Client: How does a binder grip a surface where charged side chains crowd around a patch of aromatic and aliphatic ones? That is the problem at this site on a probable nicotinate-nucleotide adenylyltransferase.

The target sequence is: MKVGIMGGTFDPIHIGHLLAAEAARDSFGLDEVWFMPSHIPPHKEQAGASGEDRLGMVAEAISDHPCFRTLDIEIRRGGVSYTIDTVKEIRGSFEDIEFHFIIGADMVNYLPKWEGIEELVNLMSFIGVGRPGSTLNLAALPPYLHGKVLLADMPQVDISSTEIRERLATGHSIRYMVTDSVYDYIRRRGLYGIQPGRTD

My starting minibinder is: RESRYVPAPVRVRLDDGSEVPTTAHLRIEEDGTATDRDMVVPRFGVSVQATALERDGVLTIDVSATNYKTGKTVSATQTIRLN

Consultant: It has to cover the nonpolar surface while giving partners to any polar groups it shields from water. All the structures and outcomes we discuss are computed predictions, untested by experiment.

Client: What does Y5I, in the binder's first strand, do?

Consultant: It comes out behind the starting design in the prediction. Tyr5 lies against the target's Glu60, Tyr185 and Arg188 and hydrogen-bonds to its Asp184. With isoleucine, the binder has no reliable placement. The ring and hydroxyl probably suit this polar, helical surface better than a short branched chain.

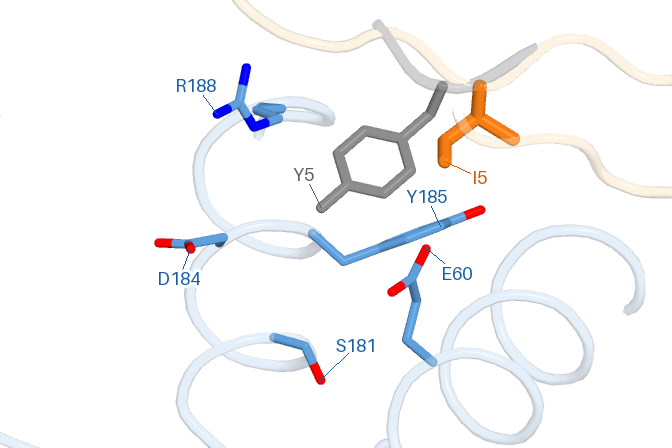
Y5I near target Glu60, Asp184, Tyr185 and Arg188, with the old side chain gray, the new one orange and target residues blue. In every panel, a dashed line is a polar contact in that particular model; some don't hold up in repeat predictions, and the text doesn't count them.

Client: And H25K, in the second strand?

Consultant: Predicted affinity falls. His25 hydrogen-bonds to target Glu52 and rests against target Gly56. Lysine could in principle pair with the glutamate, but no dependable complex emerges. A compact ring may fit this helix better than a flexible chain.

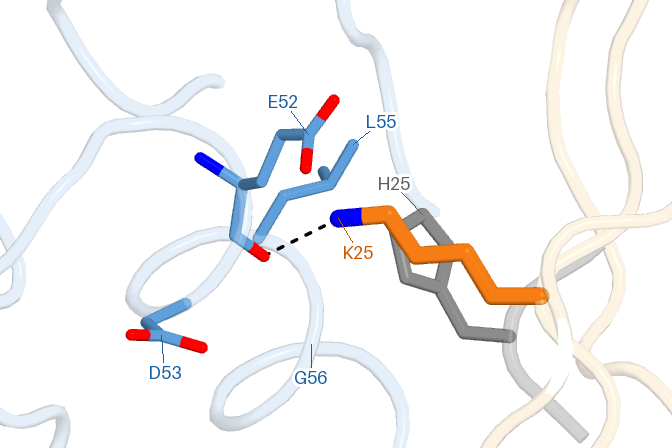
H25K beside target Glu52, Asp53, Leu55 and Gly56.

Client: What about S47H, in the fourth strand?

Consultant: That variant is predicted to bind far more tightly. Ser47 has no lasting contact, whereas His47 lies against target Arg69 and hydrogen-bonds to it. Binder Tyr68 also gains a hydrogen bond to that arginine, while binder Met39 loses contact with target Asp72. Histidine seems to span a gap that serine cannot. This becomes the best design so far.

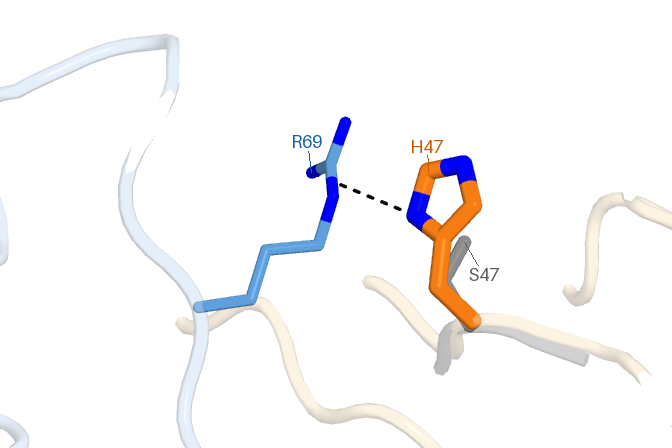
S47H next to target Arg69.

Client: Suppose we add P42L, in a loop?

Consultant: The modelled interaction gets much weaker. Pro42 sits against the target's Leu71, Ile90 and Phe94, with a backbone hydrogen bond to its Ser93. Leucine keeps these and also presses on target Ile73 and Ser93, though binder Tyr68 loses its bond to target Arg69. The contacts hardly explain so large a drop; proline's rigidity may hold the loop in shape.

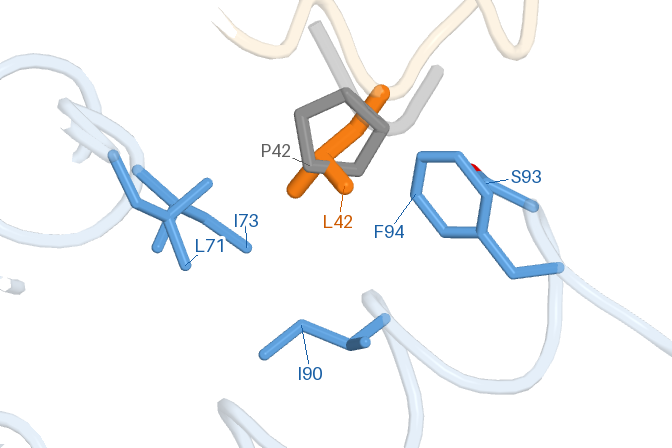
P42L among target Leu71, Ile73, Ile90, Ser93 and Phe94.

Client: How does its neighbour respond to R43N?

Consultant: The variant comes out far behind in the prediction. Arg43 only grazes target Ser93, yet with asparagine the binding arrangement becomes uncertain. Direct contacts don't account for this, so loop shape or overall charge may be involved.

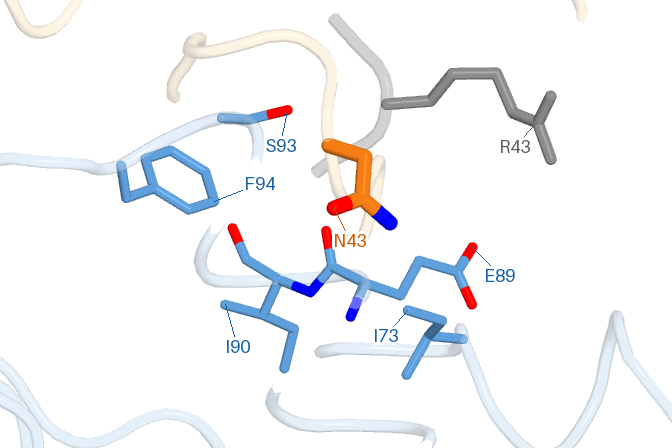
R43N laid onto the earlier design's pose, near target Glu89, Ile90, Ser93 and Phe94.

Client: What happens with H47D?

Consultant: Predicted affinity falls sharply. Aspartate looks like a natural partner for target Arg69, but the binder finds no convincing position. A negative charge apparently cannot replace the histidine's combination of packing and hydrogen bonding.

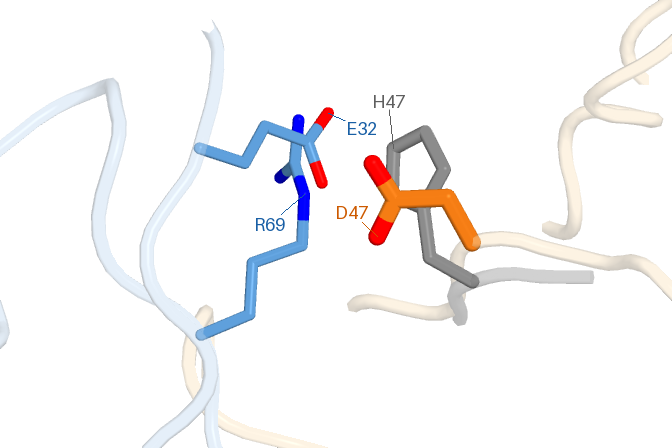
H47D overlaid on the earlier design's pose, with target Glu32 and Arg69.

Client: And a different ring at position 25, H25Y?

Consultant: It is predicted to bind much worse. In the best design so far, His25 rests on target Leu55 and Gly56. Tyrosine contacts target Glu52 and Leu55 instead, and binder Tyr5 loses its hydrogen bond to target Asp184. Binder Val40 picks up target Phe94, but that does not compensate. The larger ring may be too bulky to nestle over the glycine.

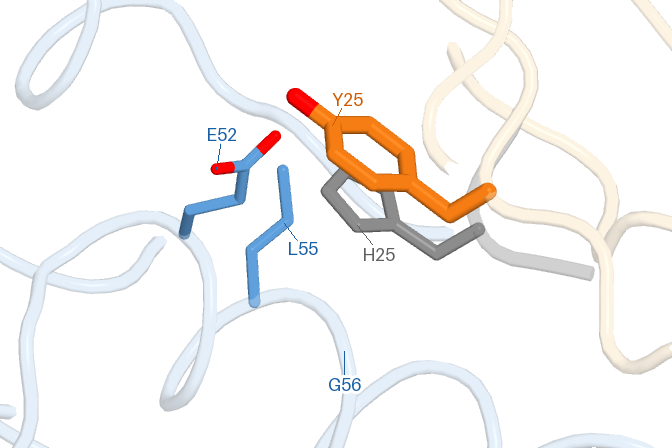
H25Y with target Glu52, Leu55 and Gly56.

Client: What does reversing a loop charge with D36R do?

Consultant: Predicted affinity rises. Asp36 just brushes target Ser63, and Arg36 has no persistent partner, so the benefit looks indirect. Binder Arg43 gains a backbone hydrogen bond to target Ser93, and binder Lys69 forms a salt bridge with target Glu95. Meanwhile, target Arg69 loses its salt bridge with binder Asp38 and its hydrogen bond with binder Tyr68, and binder Tyr5 lets go of target Asp184. That exchange offers no clear cause, but D36R joins S47H in the best design so far.

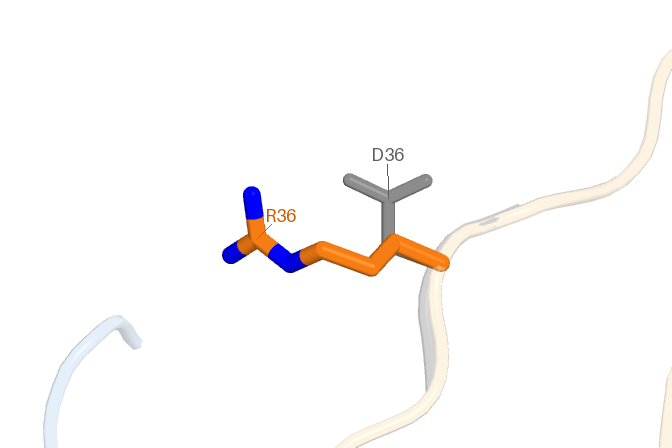
D36R, with no target residue close enough to be drawn.

Client: How about V40Q, in the third strand?

Consultant: The modelled interaction weakens greatly. Val40 tucks against the target's Trp34, Arg69 and Leu71, while its backbone pairs with that of target Thr70. The glutamine variant has no trustworthy placement, plausibly because a polar amide is costly to bury in this largely nonpolar spot.

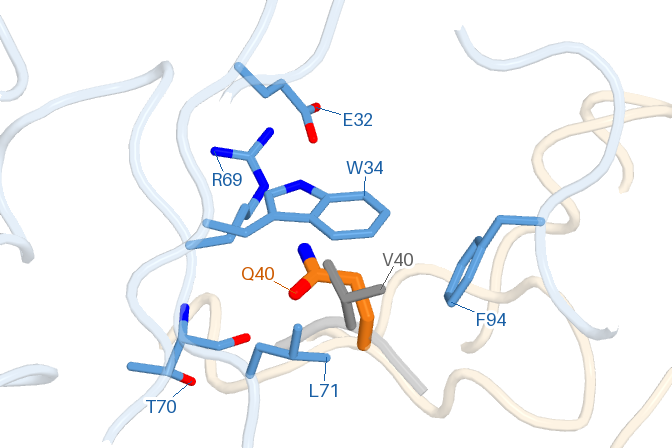
V40Q among target Trp34, Arg69, Thr70, Leu71 and Phe94.

Client: What if R43S and H47D come together?

Consultant: The pair is predicted to bind far more weakly. Beforehand, Arg43 has its backbone bond to target Ser93 and His47 engages target Arg69; afterwards, the complex is too uncertain to read. This variant alone cannot divide the loss between the mutations.

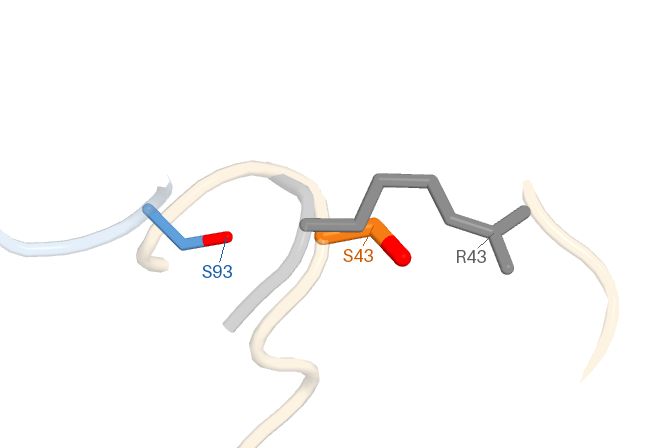
R43S, from the double variant, beside target Ser93.

Client: And H47D alone, now that Arg36 is present?

Consultant: It comes out behind in the prediction. Asp47 does form a salt bridge with target Arg69 here, but the histidine's packing is gone. Binder Tyr5 regains its bond to target Asp184, while binder Lys69 loses target Glu95. Histidine is thus favored in both backgrounds, and the double variant's larger drop suggests that R43S does harm of its own.

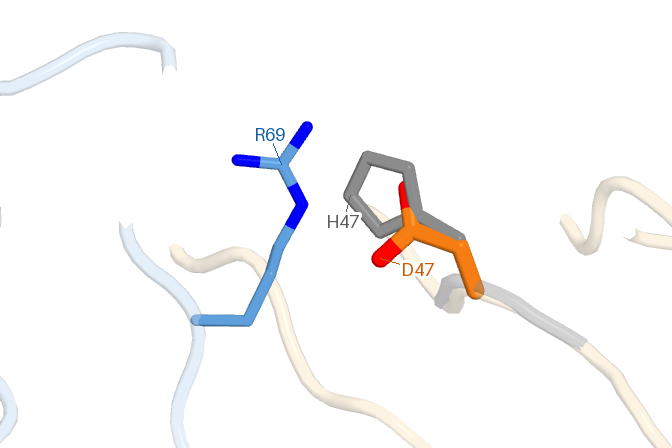
H47D facing target Arg69.

Client: What does S3P do, near the binder's N-terminus?

Consultant: Predicted affinity is about unchanged. Ser3 makes a backbone hydrogen bond to target Arg188, which proline merely skims, and the bridge from binder Lys69 to target Glu95 also goes. Neither contact seems decisive. The mutation is not carried forward.

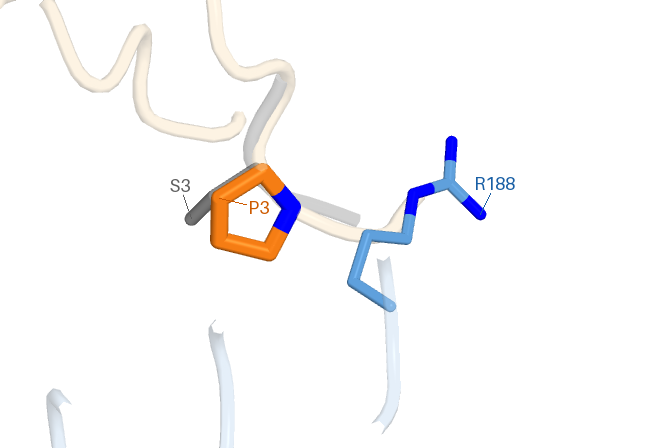
S3P next to target Arg188.

Client: Back at position 40, how does V40N fare?

Consultant: It is predicted to bind much worse. Asparagine keeps the backbone pairing with target Thr70 and the contact with target Trp34, but loses valine's hold on target Arg69 and Leu71. Binder Pro42 also leaves target Ile90. As with glutamine, an amide seems poorly suited here, even with the backbone bond intact.

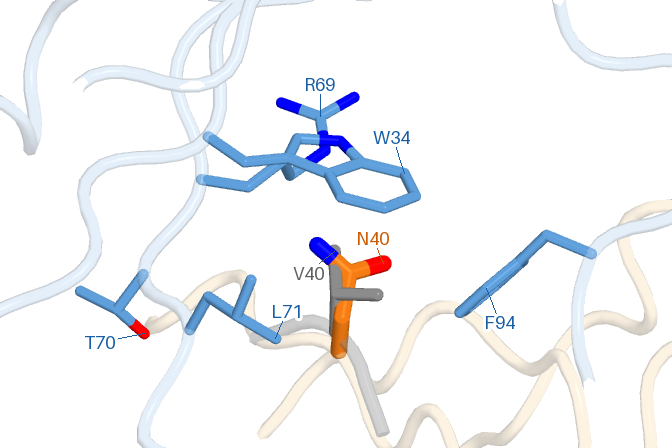
V40N with target Trp34, Arg69, Thr70, Leu71 and Phe94.

Client: And V40I?

Consultant: It comes out roughly level in the prediction. Isoleucine preserves valine's contacts and reaches target Phe94, while binder Arg43 loses its backbone bond to target Ser93. Either branched nonpolar side chain appears to serve, and the best design so far keeps valine.

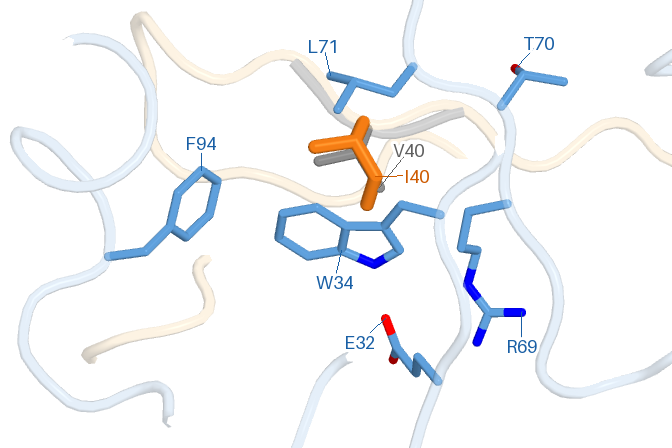
V40I amid target Trp34, Arg69, Thr70, Leu71 and Phe94.

Client: What about S3I together with P21E, in the second strand?

Consultant: The modelled interaction gets stronger. Ile3 trades serine's backbone bond for packing against target Arg188, whose long side chain offers some nonpolar surface. Pro21 scarcely reaches target Arg76, and Glu21 has no stable contact.

Elsewhere, binder Tyr5 gains target Arg189 and leaves target Glu60. Binder Arg27 adds a salt bridge to target Asp184, though it nears the like charge of target Arg188, which loses its bridge to binder Glu2. Neither mutation appears alone, so neither can take the credit. Both enter the best design so far.

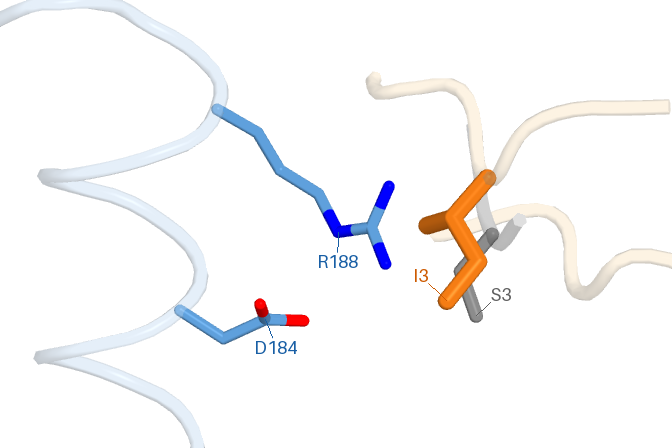
S3I near target Asp184 and Arg188.

Client: How does Y5R do when combined with R27L, in the second strand?

Consultant: Predicted affinity falls steeply. Arg5 gives up tyrosine's packing on target Tyr185, Arg188 and Arg189, bridging to target Glu52 and Asp53 while sitting close to the positive Arg189. Leu27 touches target Glu60 and Tyr185 but cannot keep arginine's salt bridges to target Glu60 and Asp184. Binder His25 also comes away from target Leu55 and Gly56. New contacts, including a bridge from binder Glu29 to target Arg188, apparently cannot repay these losses, though each mutation's share is unknown.

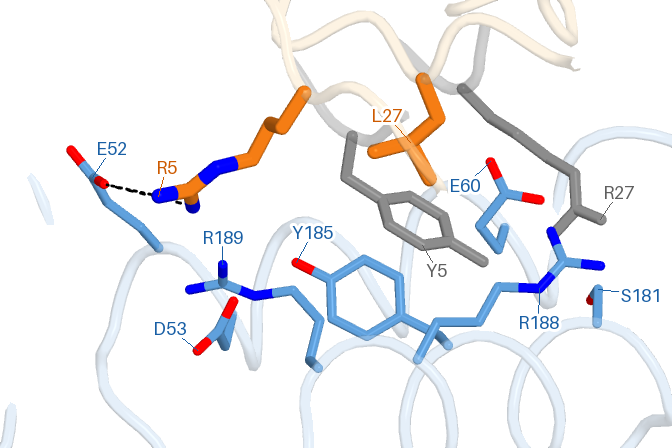
Y5R and R27L with target Glu52, Asp53, Glu60, Tyr185, Arg188 and Arg189.

Client: And H25A with R27Y?

Consultant: This variant lands far behind in the prediction. Ala25 hardly reaches target Gly56 and loses histidine's hydrogen bond to target Glu52 and contact with target Leu55. Tyr27 still leans on target Glu60, but without arginine's salt bridges. Binder Arg37 loses its hydrogen bond to the backbone of target Ala59, while binder Val40 gains target Phe94. Either mutation, or both, could be responsible.

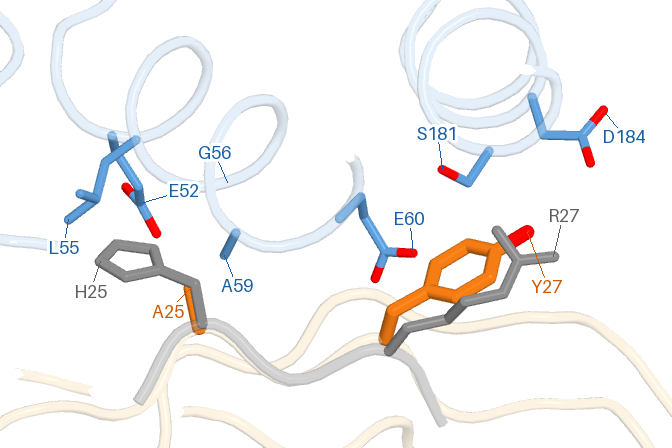
R27Y and H25A near target Glu52, Leu55, Gly56, Ala59, Glu60 and Asp184.

Client: Which design is best overall?

Consultant: The one carrying S3I, P21E, D36R and S47H. It is predicted to bind far better than the start, with a confidently modelled interface.

Its sequence is: REIRYVPAPVRVRLDDGSEVETTAHLRIEEDGTATRRDMVVPRFGVHVQATALERDGVLTIDVSATNYKTGKTVSATQTIRLN

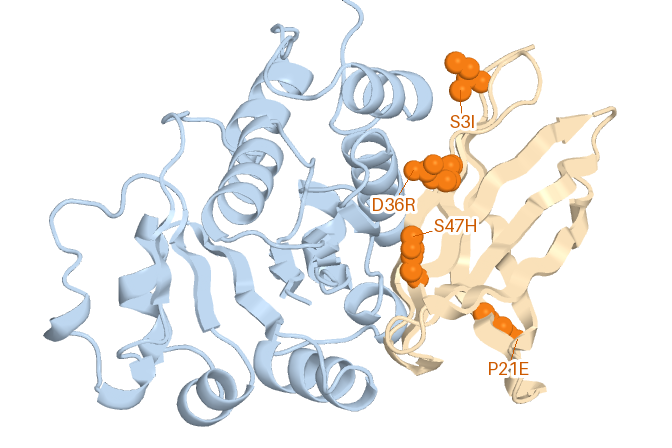
The whole final complex, with the target pale blue, the binder pale orange and the side chains that differ from the start as orange spheres.

Client: So what does this target want from a binder?

Consultant: At the nonpolar patch, the predictions favor a strand that pairs with the backbone of target Thr70 through binder Asp38 and position 40, with valine or isoleucine at 40 against target Trp34 and Leu71. They favor proline at 42 beside target Ile90 and Phe94, and histidine at 47 against target Arg69. Binder Tyr68 also covers target Trp34 and Phe94, though no variant probes it.

Along the charged helices, they favor binder Tyr5 against target Tyr185 and Arg188, and a compact His25 over target Gly56. Binder Arg27 bridges target Glu60 and Asp184 and looks worth keeping, although it changes only in double variants; the same caution applies to Ile3 and Glu21. Arginines at binder positions 36 and 43 are favored despite little direct contact.

The predictions argue against amides at 40, leucine at 42, small polar residues at 43, aspartate at 47, lysine or tyrosine at 25, and giving up the ring at 5. On this surface, they reward a close-fitting side chain more consistently than one that merely offers the opposite charge.